A protein surface that mixes aromatic rings with acidic and basic side chains poses a double problem. A partner must fit the rings closely enough to displace water, yet avoid burying polar groups without compensation. Here that surface is formed by helices and loops of an acetyltransferase from Gammaproteobacteria, and the partner is a nanobody.

Target sequence: MLLKESNGGHIVEIERYHDLCDPIKSHVEGCLEYGEELQDAELFEKSGLTFLSGEPLPRCWTDPHYRDHEIRSRARS

Starting nanobody: QVQLQESGGGLVQAGGSLRLSCKASGITLSNYLMTWYRQAPGKERELVALIDDYGQTFTVDSVKGRFTISRDNVQNTVYLEMNNLKPEDTAVYYCNAIDPDEDEEYWGQGTQVTVSS

Co-folded model of the target and the binder:
Amino acid sequence: MLLKESNGGHIVEIERYHDLCDPIKSHVEGCLEYGEELQDAELFEKSGLTFLSGEPLPRCWTDPHYRDHEIRSRARS
Amino acid sequence: QVQLQESGGGLVQAGGSLRLSCKASGITLSNYLMTWYRQAPGKERELVALIDDYGQTFTVDSVKGRFTISRDNVQNTVYLEMNNLKPEDTAVYYCNAIDPDEDEEYWGQGTQVTVSS
Repeated sequence: MLLKESNGGHIVEIERYHDLCDPIKSHVEGCLEYGEELQDAELFEKSGLTFLSGEPLPRCWTDPHYRDHEIRSRARS
Repeated sequence: QVQLQESGGGLVQAGGSLRLSCKASGITLSNYLMTWYRQAPGKERELVALIDDYGQTFTVDSVKGRFTISRDNVQNTVYLEMNNLKPEDTAVYYCNAIDPDEDEEYWGQGTQVTVSS
């Protein structure tokens, strides 16, 4: 999945989808893309990433309290 | 073997509607982050809409109010309802499934959508 840095608009290829989709994780591992070349993986703050459109990431990936009511209702399943 | 198979593309006039389907085999879609992407010729593949494993949906601003993503767990199928289509919606549309627990990603082969003016 390609995301964009809010500062400077650099393209980031996501390496760890678990970290991306987990609202408790503040960072995700990705590779900066310069032209057609990927750089070594590094950690990016999710709050500094957007979709390529410039839209913010969903709250289900970024809000650590997003699943609070879901945890209460799903604890037995 | 995991397979994603898109269907429902075609030629439609501007202002028209289409419903894309993505049928999965080898996985249970309700456990996956399901995403629709599109790619126009000479452009990069772009995210259009997603539905997560909790049923939460997201659509990009360019299609918000026109496109709706949904899931049918009985048929193991994700849909993209596209209304009020515009020529700029012309692209190959791809279905993508991500298992966030296993860091696994699957792609469909794509379906062509062409919107004429």

All effects on binding described here come from structure prediction, as do the structures themselves, and none is a laboratory measurement. Numbering is sequential along each chain, rather than by an antibody scheme. Each candidate makes changes to the baseline, the best nanobody so far. The first baseline is the starting design, which cannot be placed on the target with confidence.

For the variant combining L33Y in CDR1, F58M in CDR2 and I98V in CDR3, the predicted binding affinity declines. Neither it nor the baseline docks convincingly, so contacts cannot explain the loss, and no single change can be blamed.

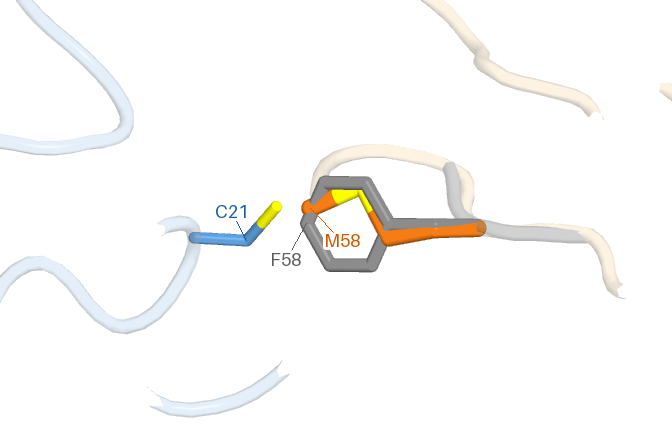
F58M near target C21, with the old binder laid onto the new pose; old side chains are gray, new ones orange and target residues blue. Each close-up shows one of several predicted models, with close polar atoms joined by dashes; the text goes by what most predictions agree on, which may be fewer bonds.

Carrying L33S, the binder is predicted to bind worse than the baseline. Serine replaces a branched hydrocarbon with a small polar group. Lost hydrophobic surface may matter, but the placement remains too uncertain to say.

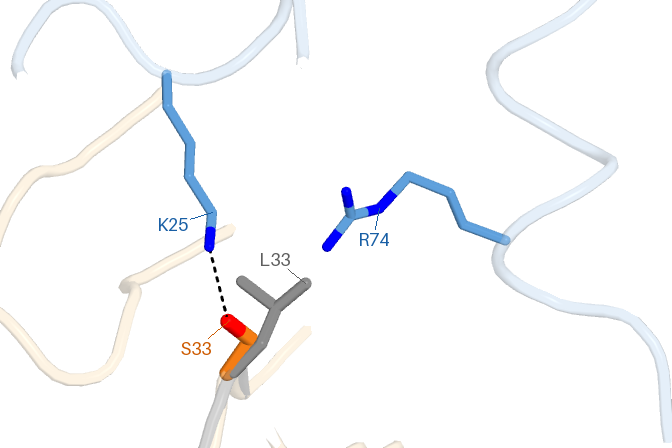
L33S with target K25 and R74, the old binder laid onto the new pose.

Looking at D52P in CDR2, the predicted binding verdict is favorable. A credible complex now emerges, with the proline resting against target C60. Proline removes a charge and restricts the backbone, either of which could help the loop settle against a largely nonpolar side chain. D52P enters the baseline.

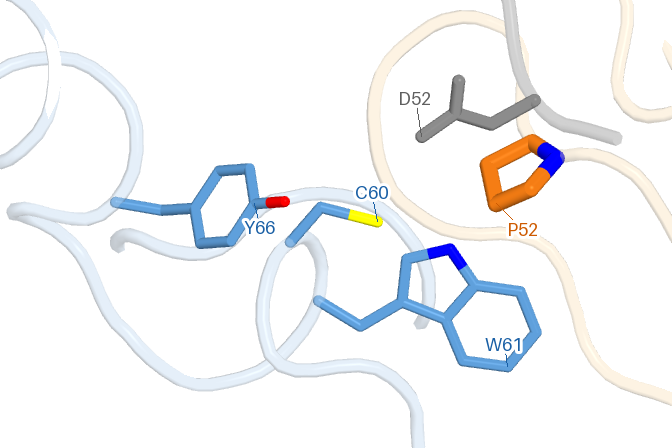
D52P with target C60, W61 and Y66.

For the variant with Y54L, I98W and P100N, the predicted affinity falls sharply. In the baseline, binder Y54 lies against target Y66 and R67 and hydrogen-bonds to the arginine, while binder I98 meets target Y17. Binder P100 touches target C21 and makes a backbone-to-backbone hydrogen bond with target H18. With all three replaced, no reliable arrangement survives, and their individual effects cannot be separated.

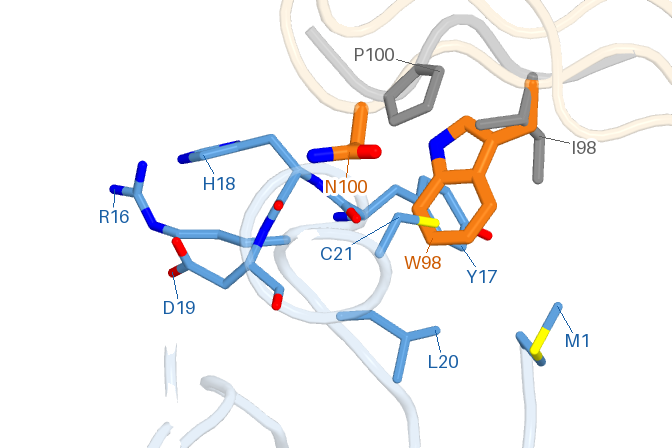
P100N and I98W laid onto the earlier pose, near target Y17, H18 and C21.

Carrying G55D, the binder is expected to bind about as well as the baseline. The CDR2 glycine only grazes target C60 and Y66, and the aspartate finds no lasting partner. Neighboring binder Q56 gains contact with target P58 and a hydrogen bond to the backbone of target R59, without net benefit. The baseline keeps glycine.

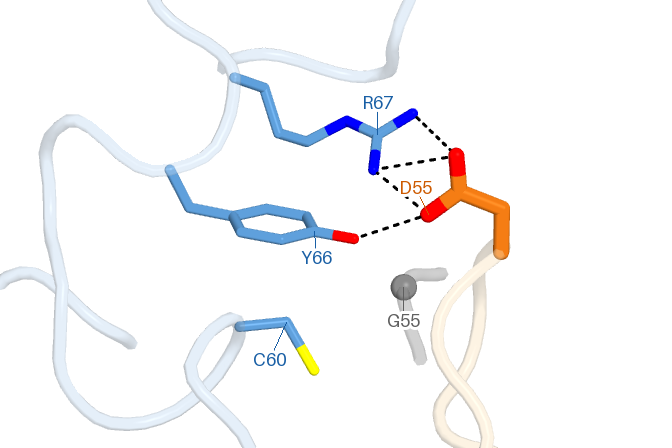
G55D with target C60, Y66 and R67.

Looking at I98M, the computed verdict is unfavorable. Isoleucine sits against the ring of target Y17, whereas methionine leaves the binding mode unresolved. Both are hydrophobic, so the longer, more flexible chain may simply be the wrong shape.

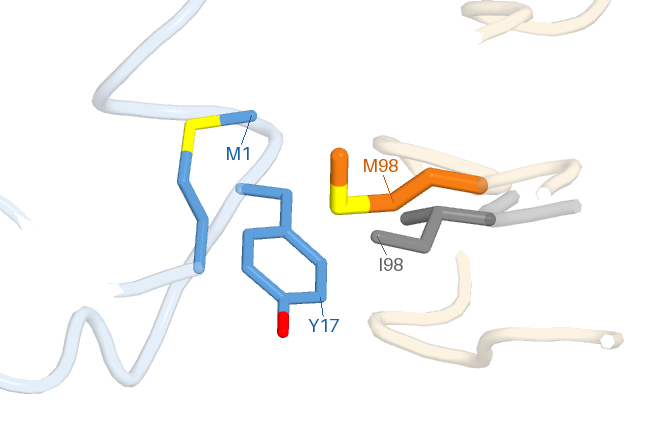
I98M with target M1 and Y17.

For the I98F variant, the predicted affinity drops steeply. An aromatic ring might seem a natural partner for target Y17, but the well-defined complex is lost. As with methionine, nonpolar character alone appears insufficient to replace isoleucine.

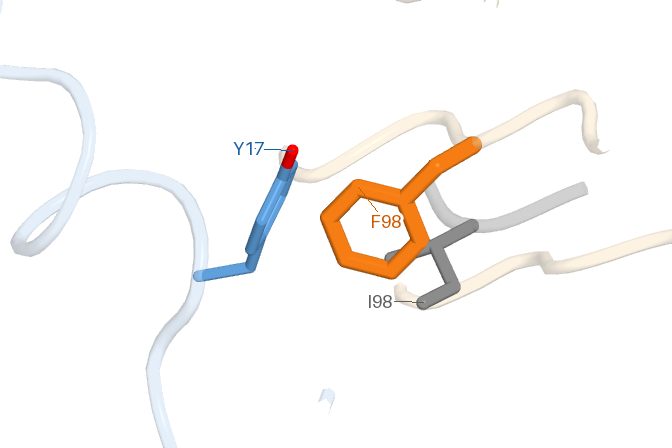
I98F with target Y17.

Carrying Q56W, I98W and P100I, the binder is predicted to bind far worse than the baseline. Binder Q56 only skims target P58, C60 and Y66, while the other two positions hold CDR3 against target Y17, H18 and C21. The candidate has no dependable placement. The earlier losses at position 98 make I98W a suspect, though this combination cannot isolate it.

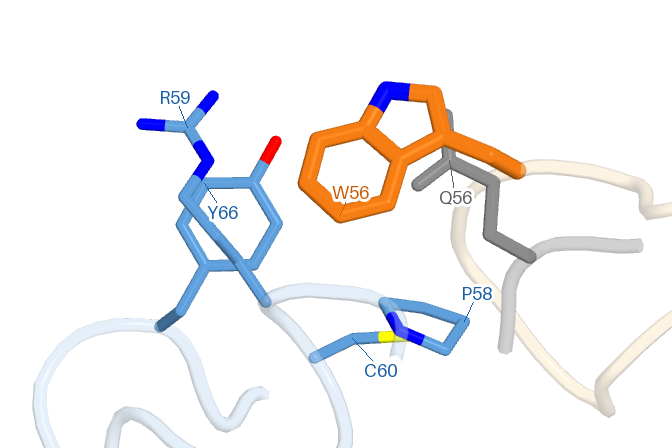
Q56W with target P58, R59, C60 and Y66.

Looking at L33G, the predicted verdict is strongly unfavorable. Binder L33 leans on the indole of target W61. Glycine removes that side chain and loosens the backbone, and the docking becomes uncertain. The leucine probably supplies an important hydrophobic contact.

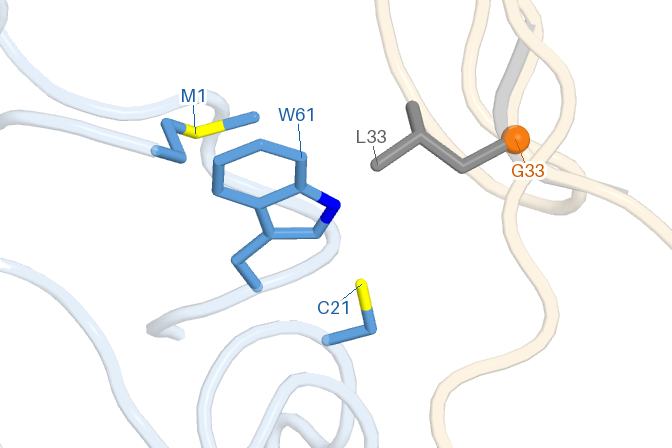
L33G laid onto the earlier pose, with target M1, C21 and W61.

For the P100I variant, the predicted affinity improves greatly. Isoleucine keeps the backbone hydrogen bond with target H18 and exchanges proline's contact with target C21 for one with Y17. Binder D103 also settles against that tyrosine, while giving up a hydrogen bond to the H18 backbone. In CDR2, binder Y54 reaches target E70, and the backbone of binder Q56 hydrogen-bonds to target Y66.

Better coverage of the Y17 ring is a plausible cause of the gain. P100I joins the baseline, and its earlier poor showing probably reflects the changes that accompanied it.

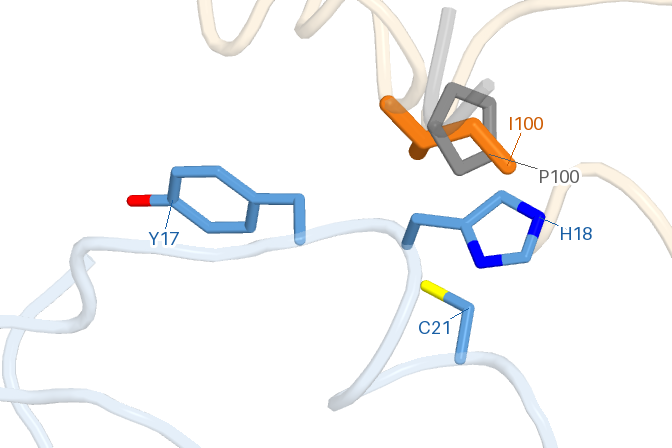
P100I with target Y17, H18 and C21.

Carrying T35L in CDR1, the binder is expected to bind much worse than the baseline. Threonine and leucine alike only brush target M1, and the contact differences lie elsewhere. Binder I100 and D103 both stop lying against target Y17, with I100 turning to target H18 and D103 hydrogen-bonding to its backbone. The larger side chain seems to disturb CDR3 indirectly.

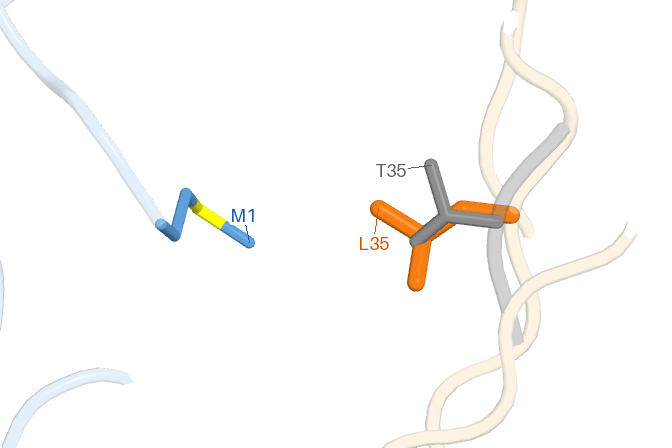
T35L with target M1.

Looking at I98W alone, the computed verdict is heavily unfavorable. Isoleucine's contact with target Y17 gives way to an unsettled complex. Like methionine and phenylalanine, tryptophan apparently cannot reproduce the compact, branched fit, which could account for both earlier combinations containing it.

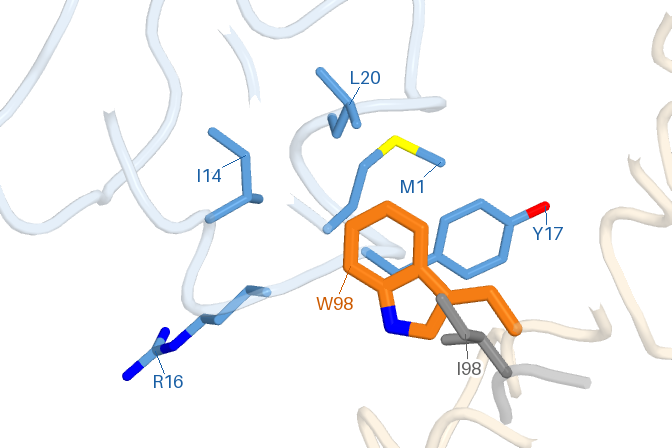
I98W with target M1, I14, R16, Y17 and L20.

For the variant with T35I, D53Y and D103S, the predicted affinity declines severely. Binder T35 and D53 make only glancing contact with target M1 and C21, respectively. Binder D103 does more: it lies along target R16 and Y17, forms a salt bridge with the arginine and hydrogen-bonds to the tyrosine's backbone. The candidate cannot be docked reliably, and either the lost charge or the added bulk could be responsible.

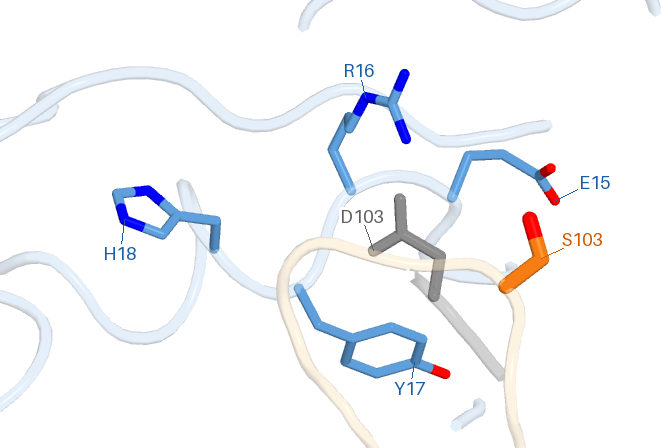
D103S laid onto the earlier pose, with target E15, R16, Y17 and H18.

Carrying G55D, F58W and D101Y, the binder is predicted to bind better than the baseline. In CDR2, tryptophan retains phenylalanine's contacts with target F51 and E55 and extends to target P58. In CDR3, tyrosine rests against target H18, which aspartate scarcely reached. Binder P52 gains contact with target P58 and W61, including a hydrogen bond from its backbone to W61.

There are costs as well. Binder D55 lies near the like charge of target E70, binder Y54 stops resting on target Y66 and E70, and binder Q56 loses its hydrogen bond to Y66. Since G55D alone was neutral on an earlier baseline, the broader aromatic contacts are the likelier source of the gain, though neither is isolated. All three changes are carried forward.

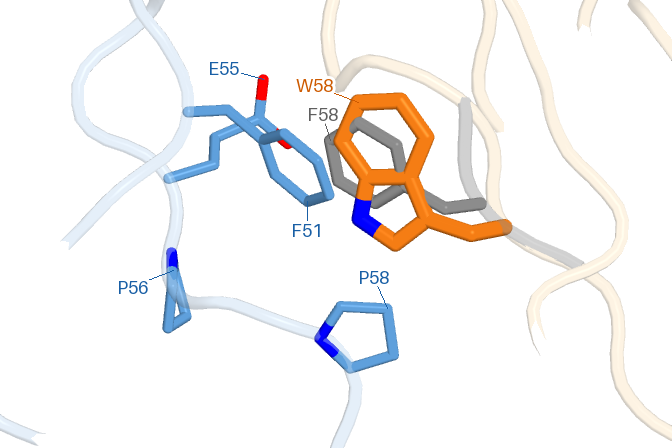
F58W with target F51, E55, P56 and P58.

Looking at P52T, I98P and Y101G, the predicted verdict is strongly unfavorable. These changes replace the proline nestled against target P58, C60 and W61, the isoleucine on target Y17 and the tyrosine on target H18. With both loops altered, no trustworthy complex forms, and the loss cannot be apportioned.

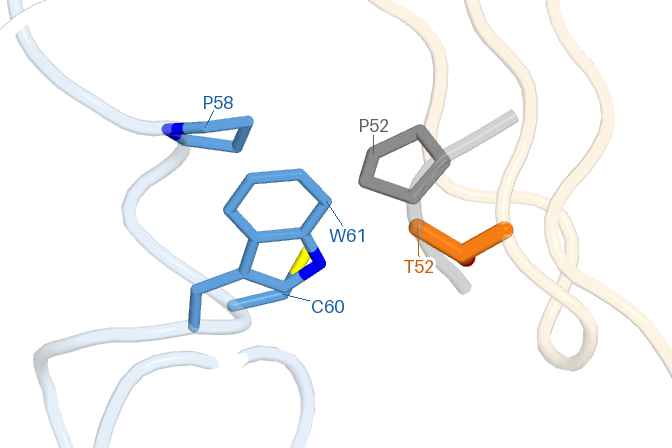
P52T laid onto the earlier pose, with target P58, C60 and W61.

For the L33I variant, the predicted affinity falls a long way. Isoleucine matches leucine in size but branches closer to the backbone, and the binder no longer finds a clear position. The contact with target W61 appears to depend on shape as well as hydrophobicity.

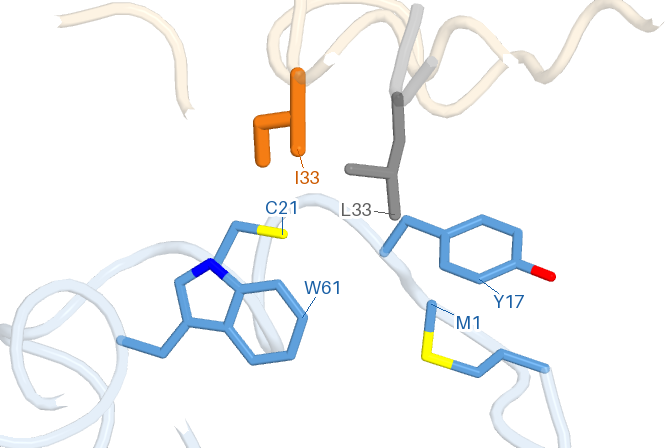
L33I with target M1, Y17, C21 and W61.

Carrying Y54W, T59L and D103N, the binder is expected to bind much like the baseline. Tryptophan lies against target R67 in place of tyrosine's hydrogen bond, and leucine loses threonine's faint contact with target E55. Asparagine preserves the contact and hydrogen bond with target Y17 but gives up the salt bridge to R16. Meanwhile, binder D55 pairs with target R67 and binder Q56 meets target Y66. Gains and losses may cancel, and the baseline stands.

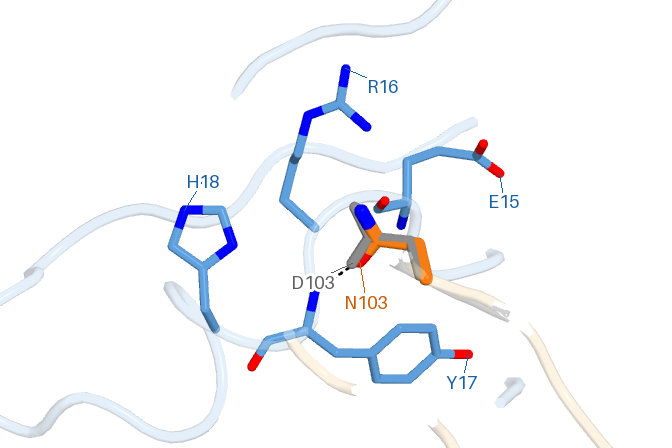
D103N with target E15, R16, Y17 and H18.

Looking at L33Y alone, the computed verdict is very unfavorable. Tyrosine leaves leucine's partner, target W61, to touch target C21 and hydrogen-bond to the C60 backbone. The binder shifts: its L47 moves onto target W61, its L50 trades target F51 for P58 and C60, and its P52 loses the P58 contact and the hydrogen bond to W61. The new contacts apparently cannot repay the loss of leucine's fit.

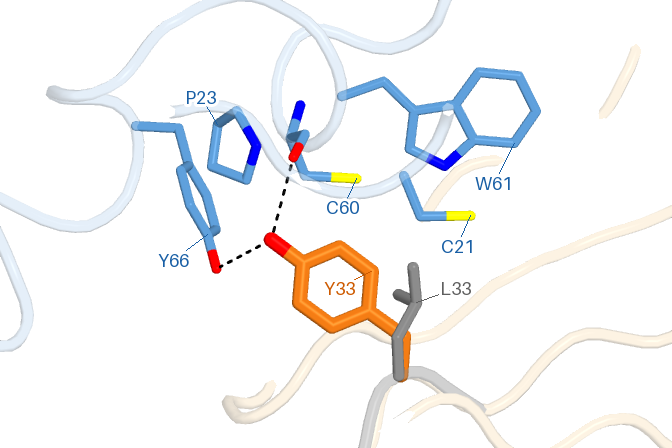
L33Y with target C21, P23, C60, W61 and Y66, the old binder laid onto the new pose.

The best design overall carries D52P, G55D, F58W, P100I and D101Y. It is predicted to bind far better than the starting nanobody, and its interface is modelled with confidence.

Final nanobody: QVQLQESGGGLVQAGGSLRLSCKASGITLSNYLMTWYRQAPGKERELVALIPDYDQTWTVDSVKGRFTISRDNVQNTVYLEMNNLKPEDTAVYYCNAIDIYEDEEYWGQGTQVTVSS

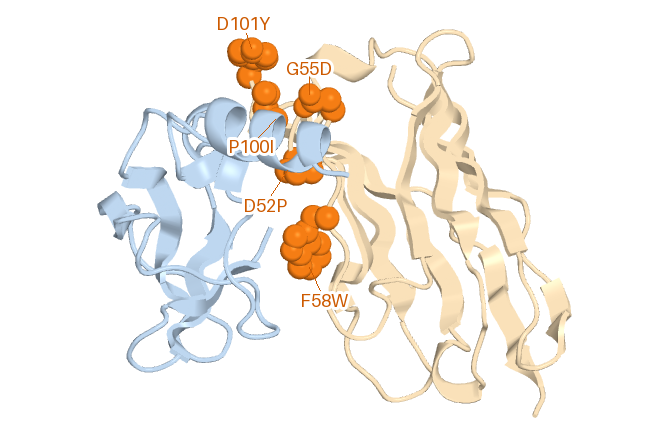
The final complex, with the target pale blue, the binder pale orange and side chains that differ from the start as orange spheres.

The predictions favor a binder that covers two aromatic patches with closely fitted side chains. Around target F51, P58, C60 and W61, they favor leucine at binder position 33 and proline at 52, supported by binder L47, L50 and a large aromatic residue at 58. Around target Y17 and H18, they favor isoleucine at both 98 and 100, with a backbone hydrogen bond from 100 to the histidine. Tyrosine at 101 also fits, although its benefit, like that of tryptophan at 58, appears only in combination.

The polar contacts seem more negotiable. Binder Y54 hydrogen-bonds to target R67 and binder D103 pairs with target R16, but replacing them with tryptophan and asparagine, alongside T59L, is predicted to be neutral. Aspartate at binder position 55 shows no benefit of its own. What the predictions discourage is added bulk at 35 and any of the tested replacements for binder L33 or I98, even those that are just as hydrophobic.